Reading the interface between an antibody and a head-tail connector protein

The starting design is an antibody Fv, made of VH and VL domains, and the modelling cannot place it with confidence on its target, a head-tail connector protein from Comamonadaceae. All structures and binding effects described here are computed, not measured.

Target: MITSLDLARRYCRASTSDDVLLTLLVEAAEGLAEKFLNRKVFADQVALDAALADGTAGDSPMVANAQFRAAVLEMVSDRYDKRGDQPTPAAMTRAERILWTDRVGLGV

Starting design: VH: QVQLVQSGAEVKKPGSSVKVSCKASGGTYFVYRDSWVRQAPGQGLEWMGGIIWINGTANYAQKFQGRVTITADESTSTAYMELSSLRSEDTAVYYCARSEMPDDDYFFFRERVQVIWGQGTTVTVSS VL: QSALTQPASVSASPGQSITISCTGTSSNTGAGYKVSWYQQHPGKAPKLLIFDNDHRPSGVSHRFSGSKSGNTASLTISGLQAEDEADYYCSSGDSSSVTVFGTGTKVTVL

This is the structural model for those sequences.
């Protein structure tokens, strides 16, 4: 997990009784963000360096920045508040706007 | 289906400027980037620059930096490329090209990336 | 910025396979860069064949495949057909949003 559970709990104004749910929502949102970016994302430089050494970093790895975590929290809070099985189109659009400049590999 | 329709052919004198438009029409798609690519007669493709619609960021090939300006008008769904200080070697067909995906996709990243090209605009620079 | 290097021309008979190379440097084709391939028939706009090094968009024949190793990308056309006679261009770009095209390859079907 790249985005801390404590940060997600605070952002959603949730209690620790929601930690299992929030963990699932964070992991799902991080997966969506990685798909949008078309690159693997790592929590810090140590994690990235380890993945480079193992050959598991992929073609265009990056270290998570504040924008990545902000986009994840947009999607997490939306699902947490709406209890939907996916983020709403509005939340998806906001996350995409945040992530756009780190995106790679989409043709011209 | 989205279509990109470009403005008509232009004949220009050396030292002048040209501004080519590229208007999107048709369905609703999530647009990643509009790029401008030119092709001189009998020559290959040359990328000039592009604009990311969602935040208005434009990037240019170093060769054109300082002569080209790319803008977008969201209200009219139209992108523009302006090339200044024209020379005879700027005679080419100018294409706009769009990277996009369907906006009805639950996951905002899909393997269904498309690149749509405009019909091209011929610009002739002669004295 | 220099164009990516492609062979000027390649020819083969129908049914044969050909491979077109696209070579750059570590600063424009290496790790972190994604290669696309375009087909252009005379008088027409280009058409995307391959993006993200090896992904084929829907509607593109499985006879087209792409790969990348080091600073070299490759497009393979298997089962060559008369309609494959065209110009082919690679392009490379990264998150800095600058794109470079290759020099182009004319494919002739004998």
């Amino acid at each position: 997990m790249i985005t801390s559970l404590d940060l997600a709990r605070r952002y959603c104004r949730a209690s620790t009784s929601d930690d299992v749910l929030l963990t699932l929502l964070v992991e799902a949102a991080e997966g969506l963000a990685e798909k949008f970016l078309n690159r693997k994302v790592f929590a810090d430089q140590v994690a990235l360096d380890a993945a480079l050494a193992d050959g598991t970093a992929g073609d265009s790895p990056m270290v998570a920045n504040a924008q990545f975590r902000a986009a994840v929290l947009e999607m997490v809070s939306d699902r947490y508040d709406k209890r939907g099985d996916q983020p709403t189109p509005a939340a998806m659009t906001r996350a995409e706007r945040i992530l756009w400049t780190d995106r790679v590999g989409l043709g011209v | 289906q989205v279509q990109l329709v470009q403005s008509g052919a232009e004949v220009k004198k050396p030292g002048s400027s040209v501004k080519v438009s590229c208007k999107a029409s048709g369905g609703t798609y999530f647009v990643y980037r509009d790029s401008w690519v030119r092709q001189a007669p009998g020559q290959g493709l040359e990328w000039m620059g592009g604009i990311i619609w969602i935040n208005g960021t434009a990037n240019y090939a170093q060769k054109f930096q300082g002569r080209v300006t790319i803008t977008a008008d969201e209200s009219t769904s139209t992108a523009y490329m302006e090339l200044s200080s024209l020379r005879s070697e700027d005679t080419a067909v100018y294409y706009c090209a769009r990277s996009e995906m369907p906006d009805d996709d639950y996951f905002f990243f899909r393997e269904r990336v498309q690149v749509i090209w405009g019909q091209g605009t011929t610009v002739t620079v002669s004295s | 910025q220099s164009a990516l290097t492609q062979p000027a021309s390649v020819s083969a008979s129908p049914g044969q396979s050909i491979t077109i190379s696209c070579t750059g440097t570590s600063s424009n084709t290496g790790a972190g860069y994604k290669v696309s391939w375009y087909q252009q028939h005379p008088g027409k706009a280009p058409k995307l064949l391959i993006f993200d090094n090896d992904h084929r968009p829907s509607g593109v024949s499985h006879r087209f495949s792409g790969s990348k190793s080091g600073n070299t990308a490759s497009l393979t056309i298997s089962g060559l057909q008369a309609e494959d006679e065209a110009d082919y261009y690679c392009s490379s770009g990264d998150s800095s949003s600058v794109t470079v095209f290759g020099t182009g390859t004319k494919v002739t079907v004998l």

Residues are numbered sequentially along each chain, not by an antibody numbering scheme. Each step makes one or more replacements in the working design, the best so far, which at first is the starting design.

1. Does making VH M101I in CDR-H3 and VL S95A in CDR-L3 improve binding over the starting design? Yes, predicted binding improves. The antibody now settles into a definite position, with VH Ile101 grazing target Arg103 and Leu106, and VL Ala95 grazing target Thr101 and Val104. Both side chains are nonpolar, but such light contacts explain little, and neither replacement can be credited alone. Both are carried forward.

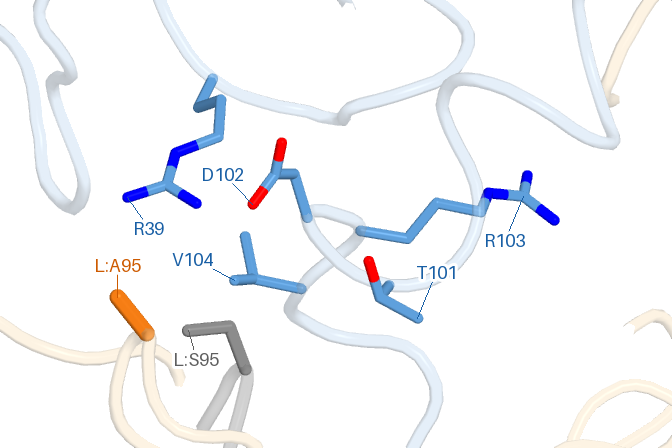
VL S95A near target Thr101, Arg103 and Val104, with the old side chain in gray, the new one in orange and target residues in blue. Each close-up shows one of several predicted models, with close polar atoms joined by dashes; the text follows the consensus of the predictions, so the two can differ.

2. What would you anticipate from VH S99E in CDR-H3? A decline in predicted binding. VH Ser99 hydrogen-bonds to the backbone of target Leu106, whereas with glutamate the antibody has no reliable placement. A longer, charged side chain probably fits poorly so close to the target's backbone. Serine stays.

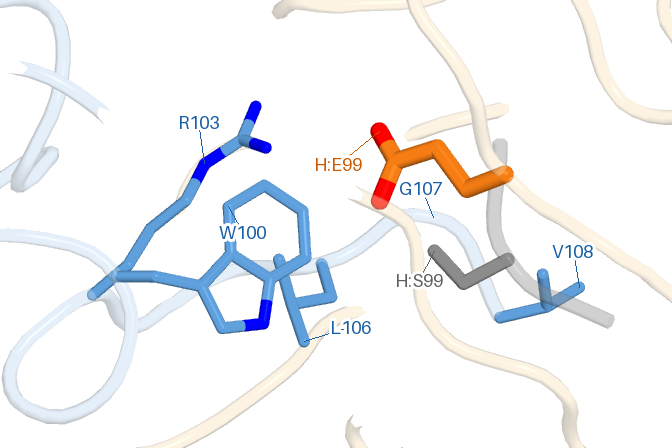
VH S99E beside target Leu106, Gly107 and Val108.

3. Does VH S99E combined with VL K34Y, in CDR-L1, leave the antibody binding its target better or worse than the working design does? Far worse, by prediction. VL Lys34 had rested against target Asn38, Val104 and Gly105, and again no dependable arrangement emerges. The drop exceeds that from VH S99E alone, suggesting that the bulky tyrosine adds harm of its own. Neither is kept.

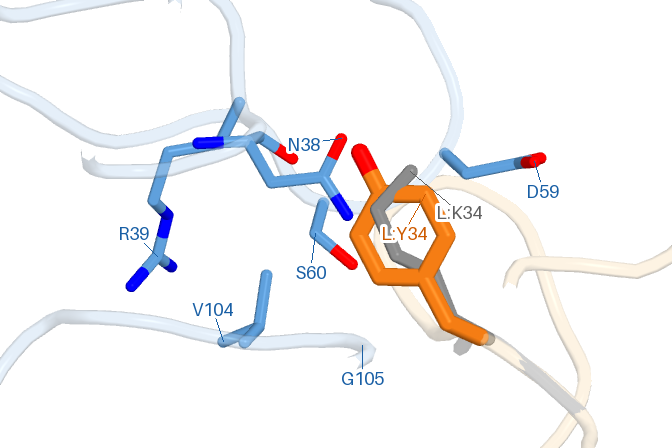
VL K34Y, laid onto the earlier design's pose, with target Asn38, Val104 and Gly105.

4. Does VH F107L in CDR-H3 improve on the working design? No, computed binding declines. VH Phe107 lies against target Leu32 and Gln86, and with leucine the antibody's position becomes uncertain. Leucine is also hydrophobic, so the ring's size or flat shape may be what counts. Phenylalanine remains.

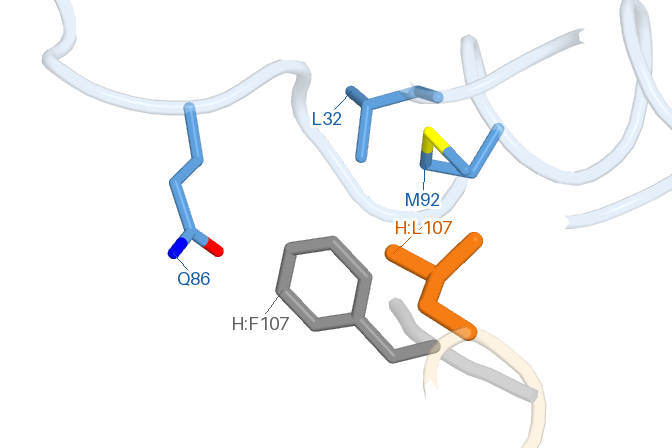
VH F107L with target Leu32, Gln86 and Met92.

5. What would you expect from VH I101M and V115L in CDR-H3, together with VL Y33S in CDR-L1? A predicted improvement. The restored VH Met101 has no lasting contact, VH Leu115 brushes target Val108 but loses valine's light touch on Gly107, and VL Ser33 skims target Asp59 and Ser60 as tyrosine did.

The larger changes lie elsewhere. VH Phe108 settles against target Phe36, Met92 and Glu96, a partly hydrophobic helical surface suited to a ring. Meanwhile VH Ser99 loses its hydrogen bond and VH Phe107 leaves target Leu32. This rearrangement may explain the gain, though it cannot be traced to one replacement. All three join the working design.

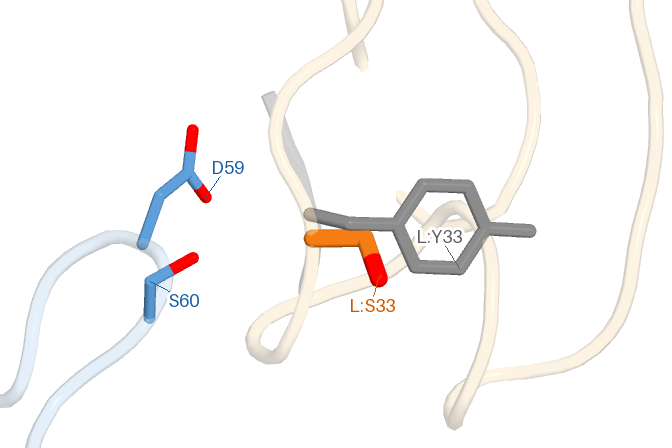
VL Y33S next to target Asp59 and Ser60.

6. With VH F108Y and F109S, both in CDR-H3, does the antibody fare better or worse than the working design? Neither, as predicted binding is about equal. VH Phe108 lay against target Leu32, Phe36, Met92 and Glu96, with a backbone hydrogen bond to Glu96; tyrosine keeps only the packing against Glu96. VH Ser109 loses phenylalanine's faint contact with target Arg103, and VH Asp105 leaves target Pro89. VH Phe107 moves onto target Met92, perhaps compensating. The working design is unchanged.

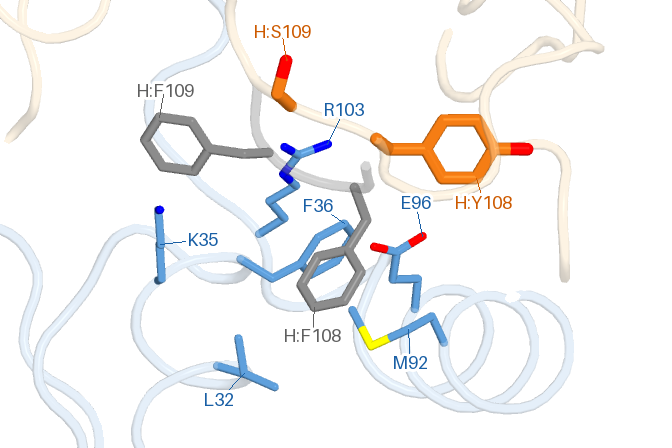
VH F108Y and F109S with target Leu32, Phe36, Met92, Glu96 and Arg103.

7. Does VL K34Y on its own improve binding? No, modelled binding declines. Lysine hydrogen-bonds to the backbone of target Asn38 and lies along Asn38, Asp59, Val104 and Gly105. Tyrosine keeps Val104 and Gly105 and reaches Ser60, but loses Asn38 and Asp59. Hydrogen bonds from VL Ala31 to target Ser60 and from VL Asn53 to target Asp59 also disappear, despite some new VH contacts. A flexible, positive side chain seems to suit this site beside an aspartate, consistent with step 3. Lysine stays.

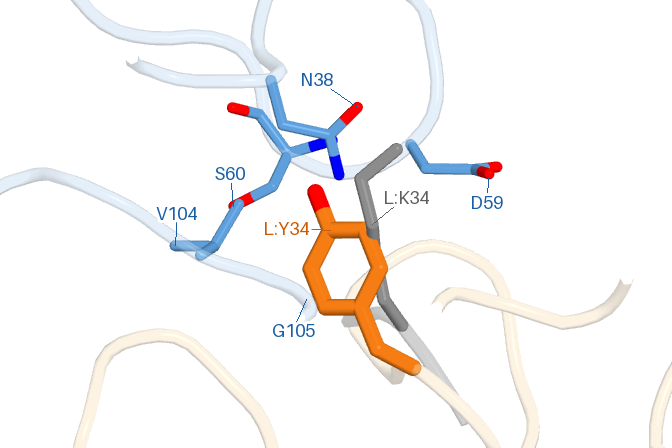
VL K34Y among target Asn38, Asp59, Ser60, Val104 and Gly105.

8. What outcome would you anticipate from VH F109L with VL S33F? A predicted decline. VH Leu109 loses the light contact with target Arg103, and VL Phe33 grazes target Asp59 but no longer Ser60. VL Ala31 and Lys34 lose their hydrogen bonds to the backbones of target Ser60 and Asn38. A ring at VL position 33 may disturb its neighbours, which would fit step 5, but neither step isolates it. Both replacements are dropped.

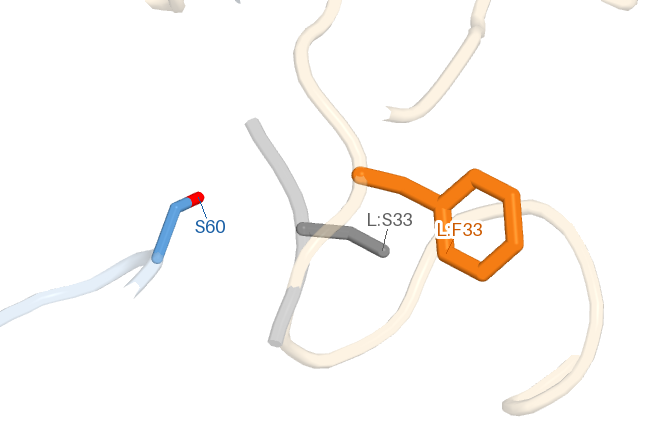
VL S33F beside target Ser60.

9. Does VL S97R in CDR-L3 leave the antibody better or worse at binding its target? Neither, for computed binding is much the same. Neither serine nor arginine holds a contact with the target, so the added charge has no evident partner. Elsewhere, VL Thr99 meets target Val108 while VH Phe108 slips off target Glu96. Serine is retained.

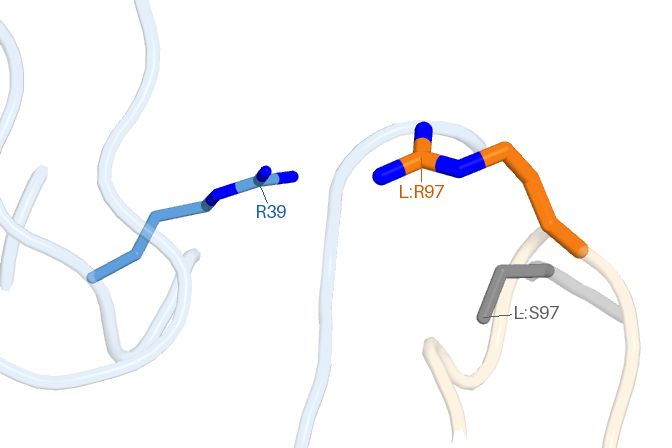
VL S97R with target Arg39.

10. Does VH F109D improve on the working design? No, predicted binding falls. Phenylalanine only brushed target Arg103, and aspartate forms no salt bridge with it, nor any other stable contact. Contacts shift elsewhere: VH Phe108 leaves target Glu96 and VL Lys34 leaves target Asp59, while VH Phe107 gains target Met92. The effect may be indirect, through loop shape, although serine here was tolerated alongside VH F108Y. Phenylalanine stays.

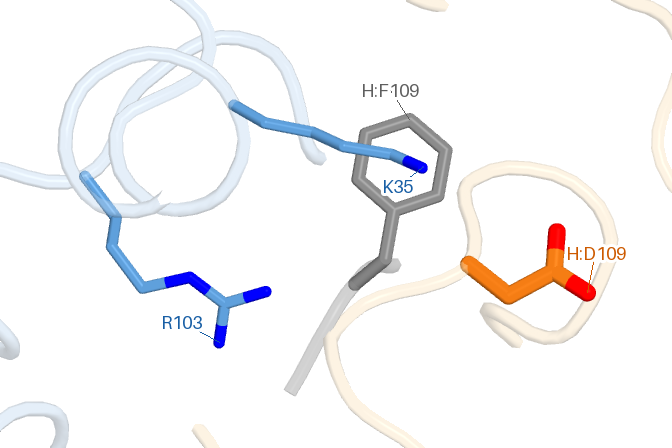
VH F109D with target Lys35 and Arg103.

11. What would you expect from VL D52I in CDR-L2? A large decline in predicted binding. VL Asp52 hydrogen-bonds to target Asn38, and its backbone bonds to that of target Gly105. With isoleucine, the modelling no longer finds a convincing complex. Its side chain cannot hydrogen-bond, and its branching may also hinder the backbone pairing. Aspartate is kept.

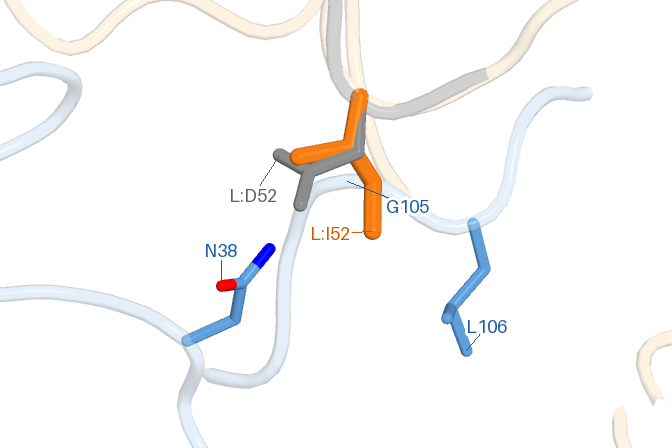
VL D52I, laid onto the earlier design's pose, with target Asn38, Gly105 and Leu106.

12. With VH L115I and the framework replacement VL F51W, does the antibody bind better or worse than the working design? Worse, according to the prediction. VH Ile115 sits more closely against target Val108 than leucine did. VL Trp51 grazes only target Gly105, where phenylalanine also reached Leu106 and Gly107. New hydrogen bonds form to the backbone of this target tail, but VH Trp117 loses target Val108, and VH Asp105 and Phe108 lose target Pro89 and Glu96. These mixed changes do not clearly explain the decline, and neither replacement is kept.

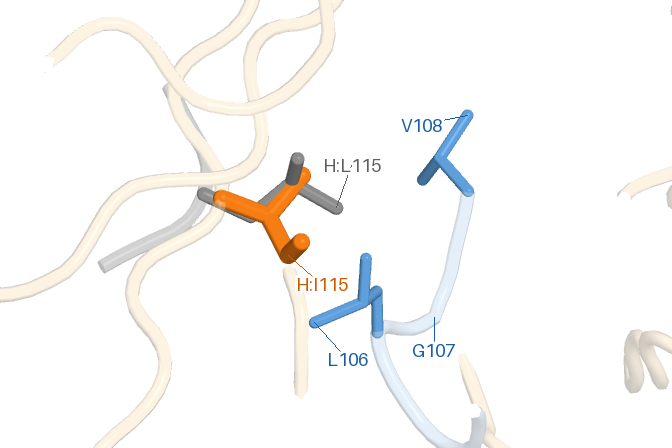
VH L115I with target Leu106, Gly107 and Val108.

13. Do VH I52F in CDR-H2 and VH D105S in CDR-H3 improve binding? Yes, modelled binding improves. VH Ile52 lay against target Trp100 and Thr101, whereas phenylalanine meets only Thr101, and VH Ser105 gives up aspartate's contact with target Pro89. VH Phe108 also loses target Phe36, Met92 and Glu96.

In exchange, VH Trp47 reaches target Val108, VH Met101 reaches target Trp100, and VH Phe107 reaches target Met92. These hydrophobic pairings may outweigh the losses, but the share of each replacement is unknown. Both are carried forward.

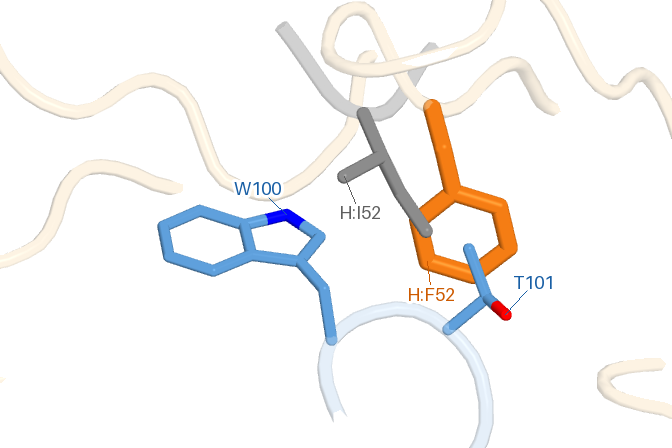
VH I52F beside target Trp100 and Thr101.

14. What would you anticipate from VL F51D in the framework? An improvement in predicted binding. Aspartate skims target Gly105, Leu106 and Gly107 just as phenylalanine did, and VH Phe108 regains target Phe36. The local contacts do not explain the gain. A smaller side chain may leave the target's tail more room, which would also fit the decline with tryptophan in step 12. The replacement is kept.

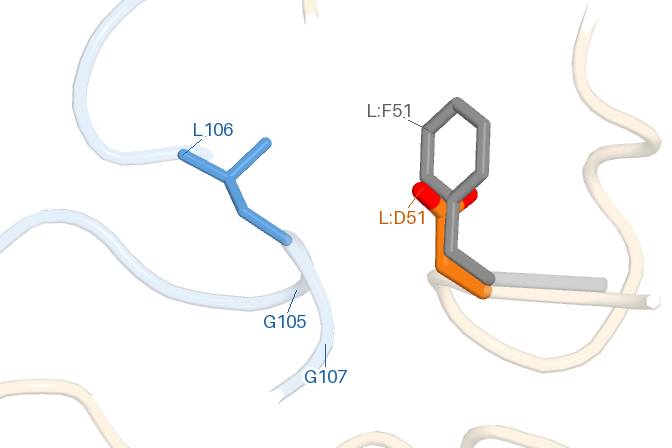
VL F51D alongside target Gly105, Leu106 and Gly107.

The design from step 14 is the best overall. It differs from the start by VH I52F, D105S and V115L and by VL Y33S, F51D and S95A. Its predicted binding is far better, although confidence in the modelled interface is only moderate.

Final design: VH: QVQLVQSGAEVKKPGSSVKVSCKASGGTYFVYRDSWVRQAPGQGLEWMGGIFWINGTANYAQKFQGRVTITADESTSTAYMELSSLRSEDTAVYYCARSEMPDDSYFFFRERVQLIWGQGTTVTVSS VL: QSALTQPASVSASPGQSITISCTGTSSNTGAGSKVSWYQQHPGKAPKLLIDDNDHRPSGVSHRFSGSKSGNTASLTISGLQAEDEADYYCSSGDASSVTVFGTGTKVTVL

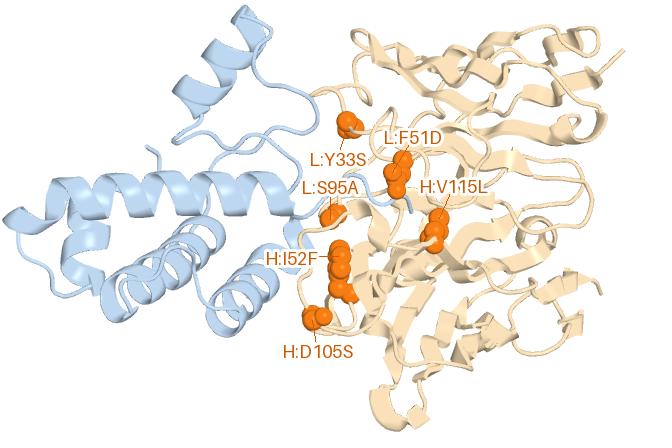
The whole final complex, with the target in pale blue, the binder in pale orange and side chains that differ from the start as orange spheres.

What does this target want from a binder? The predictions favor hydrophobic and aromatic side chains around its C-terminal tail and the preceding helix. VH Trp47, Leu115 and Trp117 and VL Phe101 surround target Val108, whose backbone hydrogen-bonds with VH Ser35 and VL Tyr38. VH Phe30, Tyr32, Ile54 and Met101 gather around target Trp100, VH Phe52 covers target Thr101, and VH Phe108 meets target Phe36 and Glu96. Most of these positions were not varied alone, so their roles are inferred from the structure.

At the target's loops, the predictions favor polar and charged partners. The clearest cases are VL Asp52, bonding to target Asn38 and Gly105, and VL Lys34, lying between target Asn38, Asp59 and Val104. VL Lys68 and Asp94 add salt bridges to target Asp59 and Arg39, respectively. The predictions also favor a ring at VH position 107, a small side chain at VH position 99, aspartate over a ring at VL position 51 and, less certainly, serine at VL position 33. They argue against isoleucine at VL position 52, tyrosine at VL position 34, and the negative charges tried at VH positions 99 and 109.